Designing a minibinder for Pneumocystis Mediator subunit 11

The surface this binder covers is helical: a stretch of aliphatic and aromatic side chains, bordered by charged and polar ones, on Mediator of RNA polymerase II transcription subunit 11 from Pneumocystis. The binder has 76 residues arranged in three helices. All structures here are computed, and every verdict on binding comes from a prediction about the interface rather than a measurement.

Target sequence: MDKVQSRLKQLNEIEKKISSLLREGGLAIEIIVKKSTTKEDESLLKDAFQSHVEKYMELLEDVSVQLRNQVKALEEDRVPINTIPKLQDFAREKNIENWKKVEMFLKKLQVEQKEL

Starting binder: MSEEERRAVERAVRRGREAGELLKAAFRGSEEARERAREIFGRMIEEMEENKLEDEPNPISARAFLASLTAIYDAL

Predicted structure:
Amino acid sequence: MDKVQSRLKQLNEIEKKISSLLREGGLAIEIIVKKSTTKEDESLLKDAFQSHVEKYMELLEDVSVQLRNQVKALEEDRVPINTIPKLQDFAREKNIENWKKVEMFLKKLQVEQKEL
Amino acid sequence: MSEEERRAVERAVRRGREAGELLKAAFRGSEEARERAREIFGRMIEEMEENKLEDEPNPISARAFLASLTAIYDAL
């Protein structure tokens, strides 16, 4: 019982990191597109791009490490595999929502780039 | 290519492959969701490739970022 609740909390933590990963990646892309379409504040945009890339890479590491720890913990505890489908469902639902936001953002930038 | 750059890119590829496999598993029940995710990462890769990454303050980090995006795309 306590192991199931602890794993659900850990899955929620992983889901939050995946959402942040997608957000930081999308923000880095926003900055790189702005650099190609504007002449102003190039130094500031370079710093902003670097900052988002660094946050993205940190989140990528965290997600990978935490995911491997979850798989290993399931194997060691010999817990029934009903937890793995919940992880997949959480990631799928949140990833789809975040992907829609990134897609809308990229489409907006492409329209603004053509108008310039 | 420096040894620092090689290590950063290799780490980014490994972590990207792991994240991509997670996303692929999450979308196993929906080929449409998987293809949409692949299209989004493909566009992110395209935007990165249209830019001069050597002009970034930390070009090694920028190349590692691109490598991670590519690894995710390839795993999906």
């Amino acid at each position: 019982m306590d192991k199931v609740q602890s794993r659900l909390k850990q899955l929620n933590e992983i889901e939050k990191k995946i959402s942040s990963l997608l957000r930081e990646g999308g923000l880095a892309i926003e900055i790189i597109v702005k650099k190609s379409t504007t002449k102003e504040d190039e130094s500031l945009l370079k710093d902003a791009f670097q900052s988002h890339v660094e946050k993205y890479m940190e989140l990528l590491e965290d997600v990978s490490v935490q995911l491997r720890n979850q798989v290993k913990a399931l194997e060691e505890d010999r817990v029934p595999i009903n937890t793995i489908p919940k992880l997949q469902d959480f990631a799928r639902e949140k990833n789809i929502e975040n992907w829609k936001k990134v897609e809308m953002f990229l489409k907006k930038l492409q329209v603004e780039q053509k108008e310039l | 290519m420096s040894e620092e750059e090689r290590r950063a890119v290799e780490r980014a590829v490994r972590r990207g492959r792991e994240a991509g496999e997670l996303l692929k598993a999450a979308f196993r029940g929906s080929e449409e969701a998987r293809e949409r995710a692949r299209e989004i990462f493909g566009r992110m890769i395209e935007e990165m490739e249209e830019n001069k990454l050597e002009d970034e303050p930390n070009p090694i980090s920028a190349r590692a970022f691109l490598a991670s995006l590519t690894a995710i795309y390839d795993a999906l």

At the outset, the binder's first helix lies along target L60, L67 and R68, its second runs from target W99 to I29, and the following loop and third helix meet target F49 and Y56. Each mutant is compared with the parent, meaning the best design so far, and every change is made in the binder.

Mutant 1. N51F with F65T ranks far lower than the parent. In the parent, loop residue N51 rests against target I32, while F65 in the third helix covers a hydrophobic patch formed by target G25, A28, I29, F49, V53 and Y56. The mutant yields no reliable complex, so its contacts are unknown. A small, polar threonine would leave much of that patch uncovered, although the new phenylalanine in the loop may share the blame.

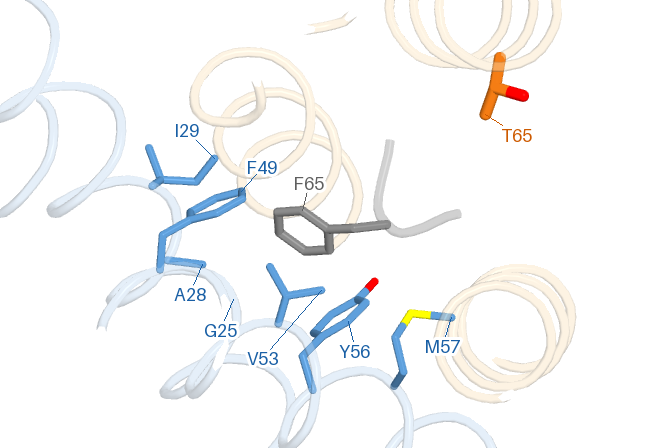
F65T, with the mutant laid onto the parent's pose near target I29, F49 and Y56, shows the old side chain in gray, the new one in orange and target residues in blue. Each close-up shows one of several predicted models, with close polar atoms joined by dashes; the discussion ignores those that don't recur across predictions.

Mutant 2. The pair A64V and F65M is predicted to bind much worse, and the binder cannot be placed with confidence. Its neighbouring positions in the third helix start with very different roles: A64 only grazes target M57, whereas F65 fills the hydrophobic patch. Methionine is nonpolar but lacks a rigid, flat face, and branched valine is less comfortable in a helix than alanine. Either could contribute.

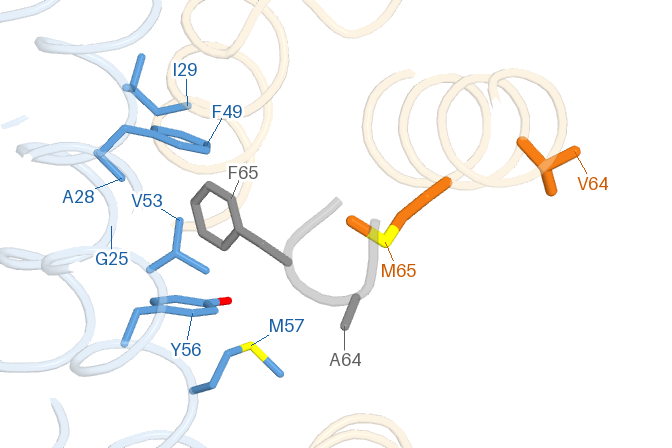
F65M and A64V are overlaid on the parent's pose beside target I29, F49, Y56 and M57.

Mutant 3. With A12M and M44V, the design ranks far lower and has no dependable docked structure. A12, in the first helix, originally just brushes target M57, and M44, in the second, lies on target G25 and I29. A glycine leaves a hollow in a helix surface that a long methionine can reach and valine probably cannot. Added bulk at position 12 is another possible cause.

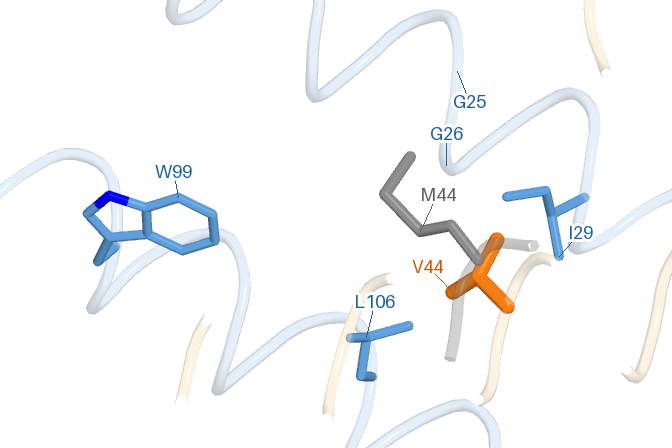
M44V is shown with target G25, G26, I29, W99 and L106.

Mutant 4. Combining I40Y and F41R gives much worse predicted binding. Both second-helix residues sit against target W99 in the parent, and I40 also meets target V102 and E103. The mutant's placement is too uncertain to interpret. A larger side chain next to a new positive charge would plausibly disrupt the close, nonpolar fit around the tryptophan.

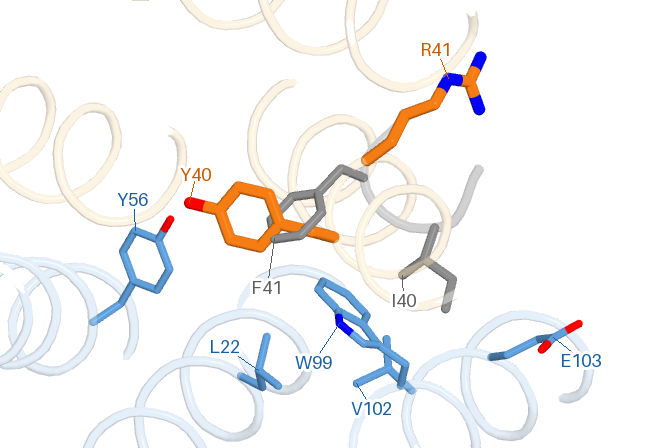
I40Y and F41R are laid onto the parent's pose near target L22, W99, V102 and E103.

Mutant 5. E47Y together with N58L ranks lower. In the second helix, E47 lies on target I29 and V33. The tyrosine keeps I29, extends to target L106, Q110 and Q113, and hydrogen bonds to the backbone of L106 and Q110. In the loop, however, L58 loses the asparagine's contact with target Q50 and finds no lasting replacement, while binder P57 leaves target K46. The loop's losses may outweigh the gains, which also include a hydrogen bond from binder N51 to target S36, but neither change is tested alone.

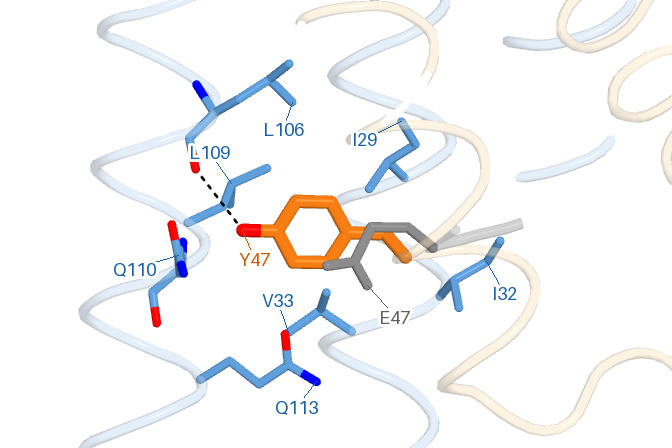
E47Y appears among target I29, V33, L106, Q110 and Q113.

Mutant 6. R15K plus F65I is predicted to bind far worse, with no trustworthy arrangement of the two chains. The parent's R15, in the first helix, lies over target L60 and forms a salt bridge with target E61. Lysine keeps that charge, whereas isoleucine replaces the ring of F65 with a shorter shape that branches close to the backbone. A poor fit in the hydrophobic patch seems the likelier problem, though this pair cannot establish it.

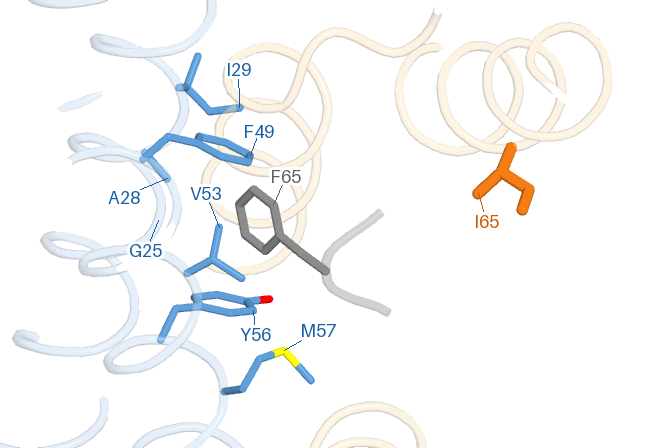
F65I is superimposed on the parent's pose with target A28, I29, F49, V53 and Y56.

Mutant 7. N51H and E56M together rank far higher. H51 stays on target I32, as the asparagine did. Farther along the loop, M56 gives up the glutamate's salt bridge to target K35 and its contact with target F49, and settles on I32 too. Binder P57 now meets F49, and binder L22 and I72 gain contacts with target R68 and L60 respectively, although binder M48 and N58 lose some packing. Covering the nonpolar I32 may be worth more than an exposed salt bridge, and the distant gains suggest that the whole binder seats a little differently. The credit belongs to the pair, and this mutant becomes the parent.

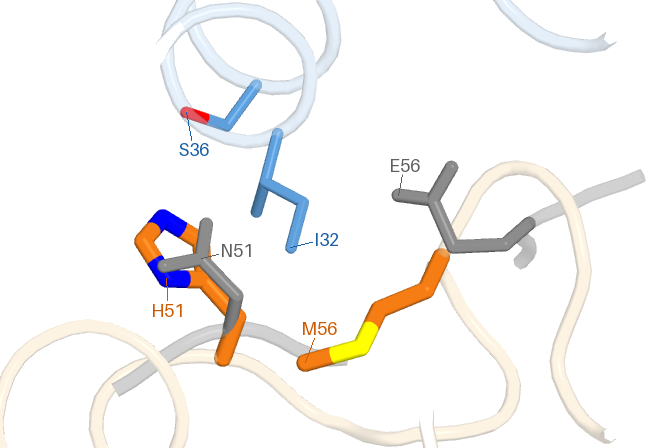
E56M and N51H are shown by target I32 and S36, with the old binder laid onto the new pose.

Mutant 8. Adding A33V and E47I yields a design predicted to bind better. Both lie in the second helix. Binder A33 makes no lasting contact, but valine there reaches target R92 and W99. E47 packs only against target I29 in this parent, while isoleucine spans target I29, L106 and Q110, putting a nonpolar group where a charge was. Binder R43 also gains a salt bridge to target E103 and packs against target L106 and K107. The gain may come from either end of the helix; tyrosine at 47 also reaches L106 and Q110, in a mutant that ranks lower, so those contacts are no guarantee. Both changes are carried forward in the new parent.

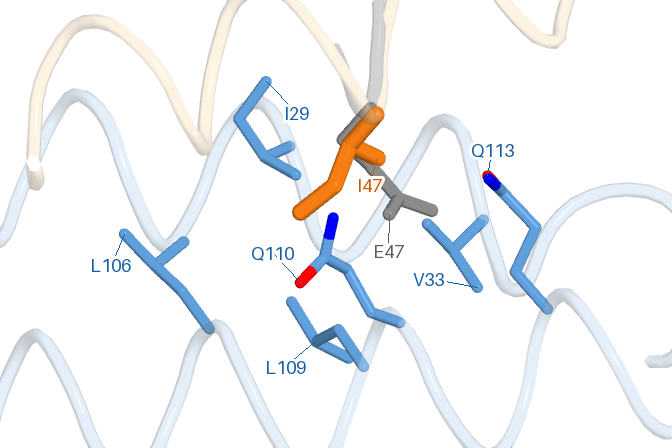
E47I is shown with target I29, L106 and Q110, with the old binder laid onto the new pose.

Mutant 9. N58D with F65L ranks about level with the parent. D58 preserves the asparagine's packing on target K46 and F49 and its hydrogen bond to target Q50, as suits a polar side chain of the same shape. L65 keeps target V53 and Y56 but no longer reaches G25, A28 or I29. Binder P57 gains target I32 and binder S61 gains target V53, which may compensate. The parent is retained.

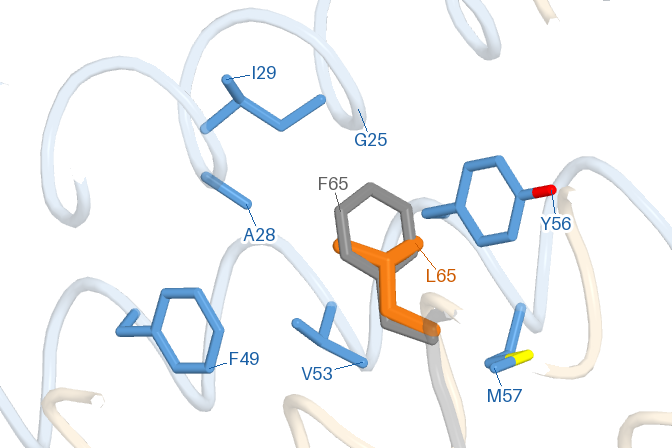
F65L is drawn against target G25, A28, I29, V53 and Y56.

Mutant 10. Predicted binding is essentially unchanged by M48L and F65L. In the second helix, L48 holds target I29 but loses the methionine's reach to I32. L65 retains only target Y56, with binder S61 again picking up target V53. An aromatic ring at 65 is therefore not essential in this parent. Leucine may fit where other replacements do not, but those earlier mutants have a different parent and different accompanying changes.

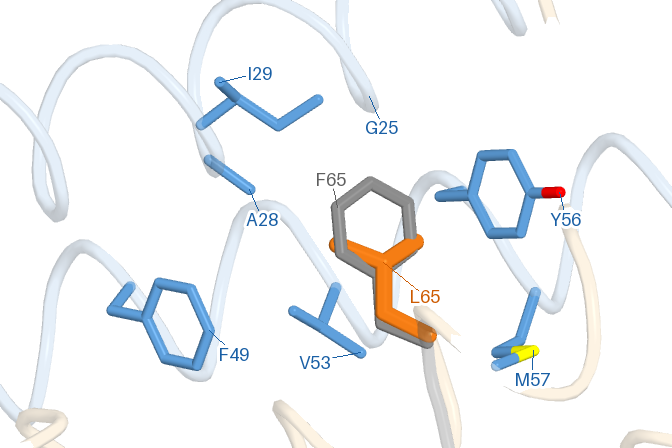
F65L is seen beside target I29, F49, V53 and Y56.

Mutant 11. R15K and E18K leave the ranking about where it is. K15 loses the salt bridge to target E61 and makes only glancing contacts. K18 replaces a salt bridge to target R68 with a nearby like charge, and binder R43 loses its pairing with target E103. That these losses cost so little suggests the exposed charge pairs contribute modestly. It also points toward F65I as the trouble in mutant 6, though the parents differ.

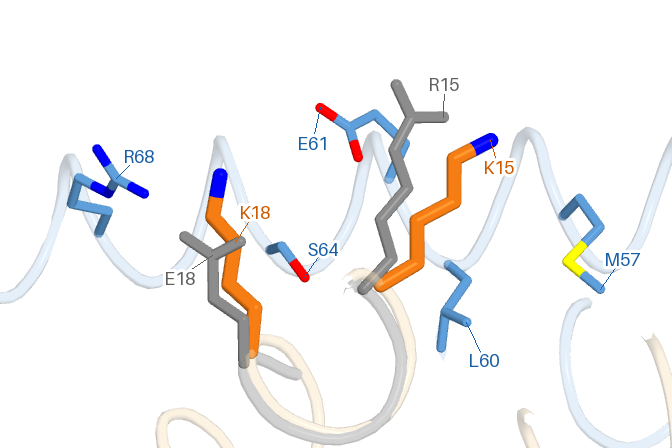
R15K and E18K face target L60, E61, S64 and R68.

Mutant 12. The design carrying G16S and L23F is predicted to bind about as well as the parent. Position 16 in the first helix skims target L60 as either glycine or serine. F23 keeps the leucine's contacts with target I18 and L67 and adds L60 and V63. This nonpolar site evidently has room for a ring, but the extra packing brings no clear gain.

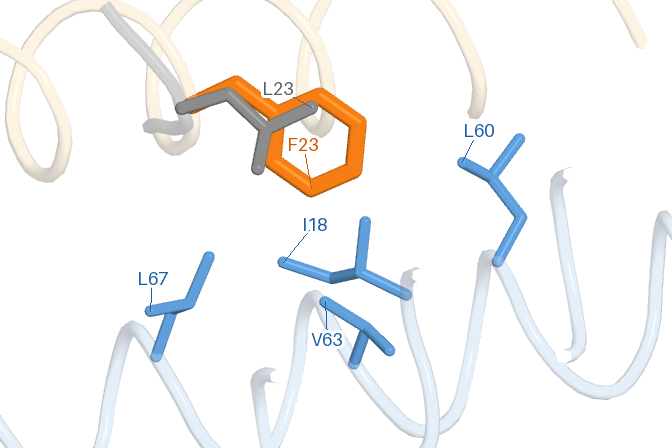
L23F is shown among target I18, L60, V63 and L67.

Mutant 13. E18Q with D55E ranks neither higher nor lower to any clear degree. Neutral Q18 gives up the salt bridge to target R68 and only brushes it and target S64, again suggesting that this charge pair is dispensable. In the loop, E55 keeps the backbone hydrogen bond to target K35, which need not depend on side-chain length.

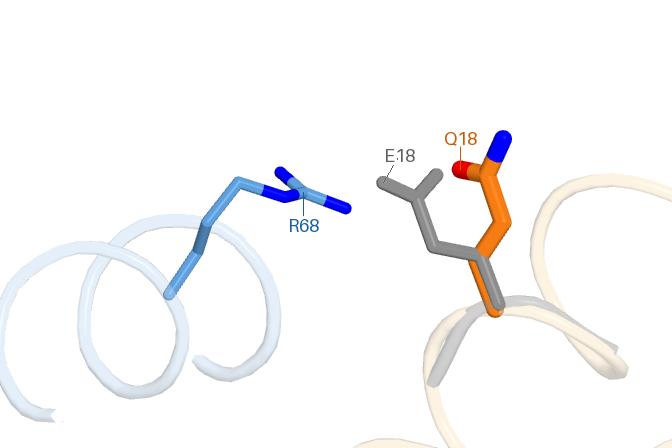
E18Q is shown next to target R68.

Mutant 14. L23M and D55N make little difference to predicted binding. M23 trades the leucine's firm packing on target I18 and L67 for light contact with target L21, L60, V63 and L67. N55 preserves the backbone hydrogen bond to target K35 without a negative charge. Both positions appear tolerant, at least of broadly similar side chains.

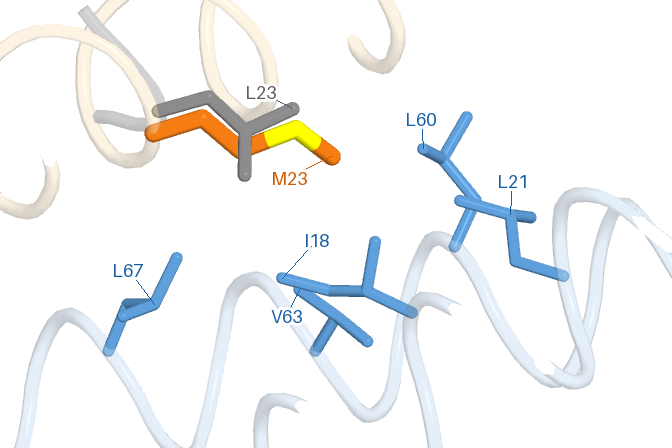
L23M lies near target I18, L21, L60, V63 and L67.

Mutant 15. F65M paired with S68M ranks far lower. M65 keeps most of the phenylalanine's contacts but loses target Y56. One turn along the third helix, M68 still packs on target Y56 and M57 and adds L60, but cannot make the serine's hydrogen bond to Y56. Weakening both holds on this tyrosine may explain the drop, since leucine at 65 keeps Y56 and is tolerated. Methionine at 65 also appears in mutant 2, so the lost hydrogen bond cannot simply take the blame.

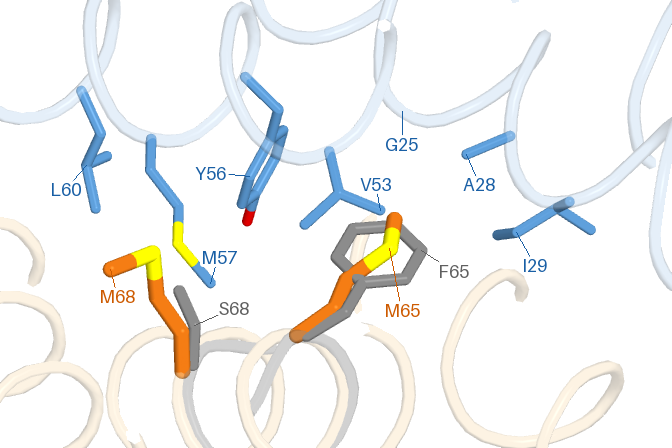
F65M and S68M are shown with target I29, V53, Y56, M57 and L60.

Mutant 16. With A26E and F27Y, predicted binding stays roughly the same. At the end of the first helix, E26 packs on target L67, which alanine only grazes, but brings a like charge near target E15. Y27 lies against target W99 as the phenylalanine does, and binder S30 gains a hydrogen bond to target R92. Keeping the ring probably preserves what matters here, while the small gains and the repulsion may cancel.

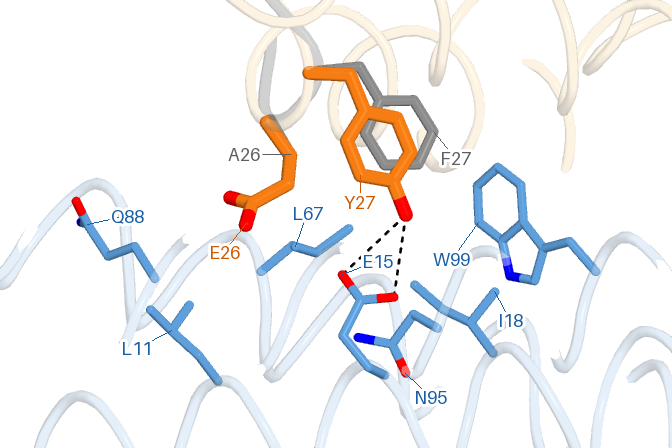
F27Y and A26E appear with target E15, L67, N95 and W99.

Mutant 17. I47L with P57I is predicted to bind much worse. L47 loses the isoleucine's contacts with target I29, L106 and Q110 and meets Q113 instead. In the loop, I57 keeps target F49 but exchanges K35 for Q50 and V53. The binder shifts as a whole, and its A19, L22 and L23 lose packing on target L60, S64 and L67 respectively. Proline may be holding the loop in shape, or isoleucine's branching may be needed at 47; the pair does not separate these explanations.

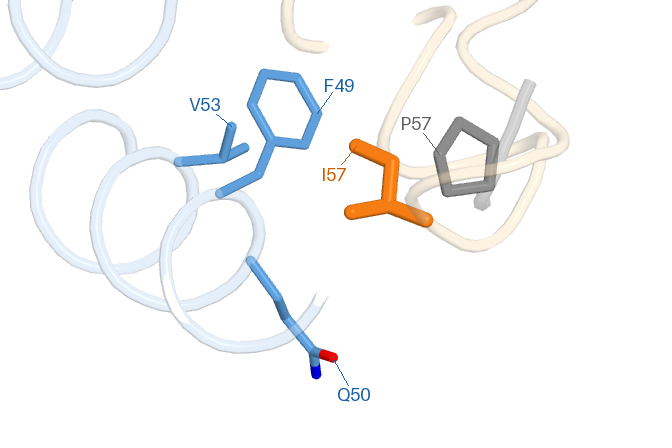
P57I is shown with target F49, Q50 and V53, with the old binder laid onto the new pose.

The best design overall is mutant 8, which carries A33V, E47I, N51H and E56M. It ranks far higher than the starting binder, and its interface is predicted with confidence.

Final binder: MSEEERRAVERAVRRGREAGELLKAAFRGSEEVRERAREIFGRMIEIMEEHKLEDMPNPISARAFLASLTAIYDAL

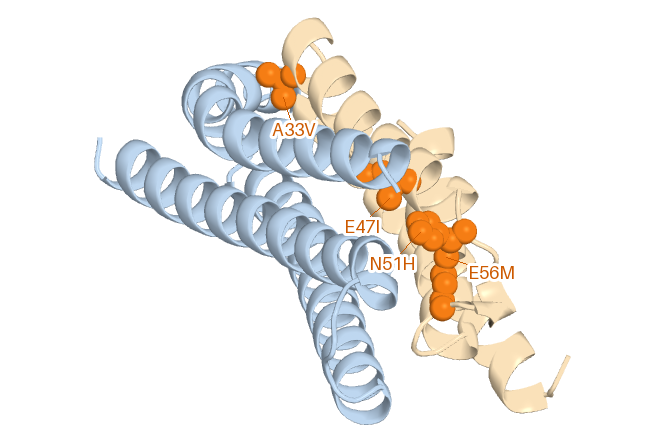
The whole final complex shows the target in pale blue, the binder in pale orange and the side chains that differ from the start as orange spheres.

For this target, the predictions favor nonpolar coverage from the second helix through the loop to the third helix, with the caution that every change is tested in a pair. Binder F27, V33 and I40 surround target W99, with F41 nearby on target L22. Binder M44 and I47 span target I29 and L106, while H51 and M56 cover target I32. Position 65 suits phenylalanine, or leucine in the improved design, against target Y56, and the small S68 supplies a hydrogen bond to the same tyrosine. The loop does best with proline at 57 and a short polar side chain at 58 for target Q50.

The predictions are more forgiving at binder positions 15, 18, 23 and 55, and the first helix's salt bridges appear optional. They argue for avoiding threonine, isoleucine or methionine at 65, a shorter side chain at 44, added bulk and charge at 40 and 41, and the joint replacement of I47 and P57.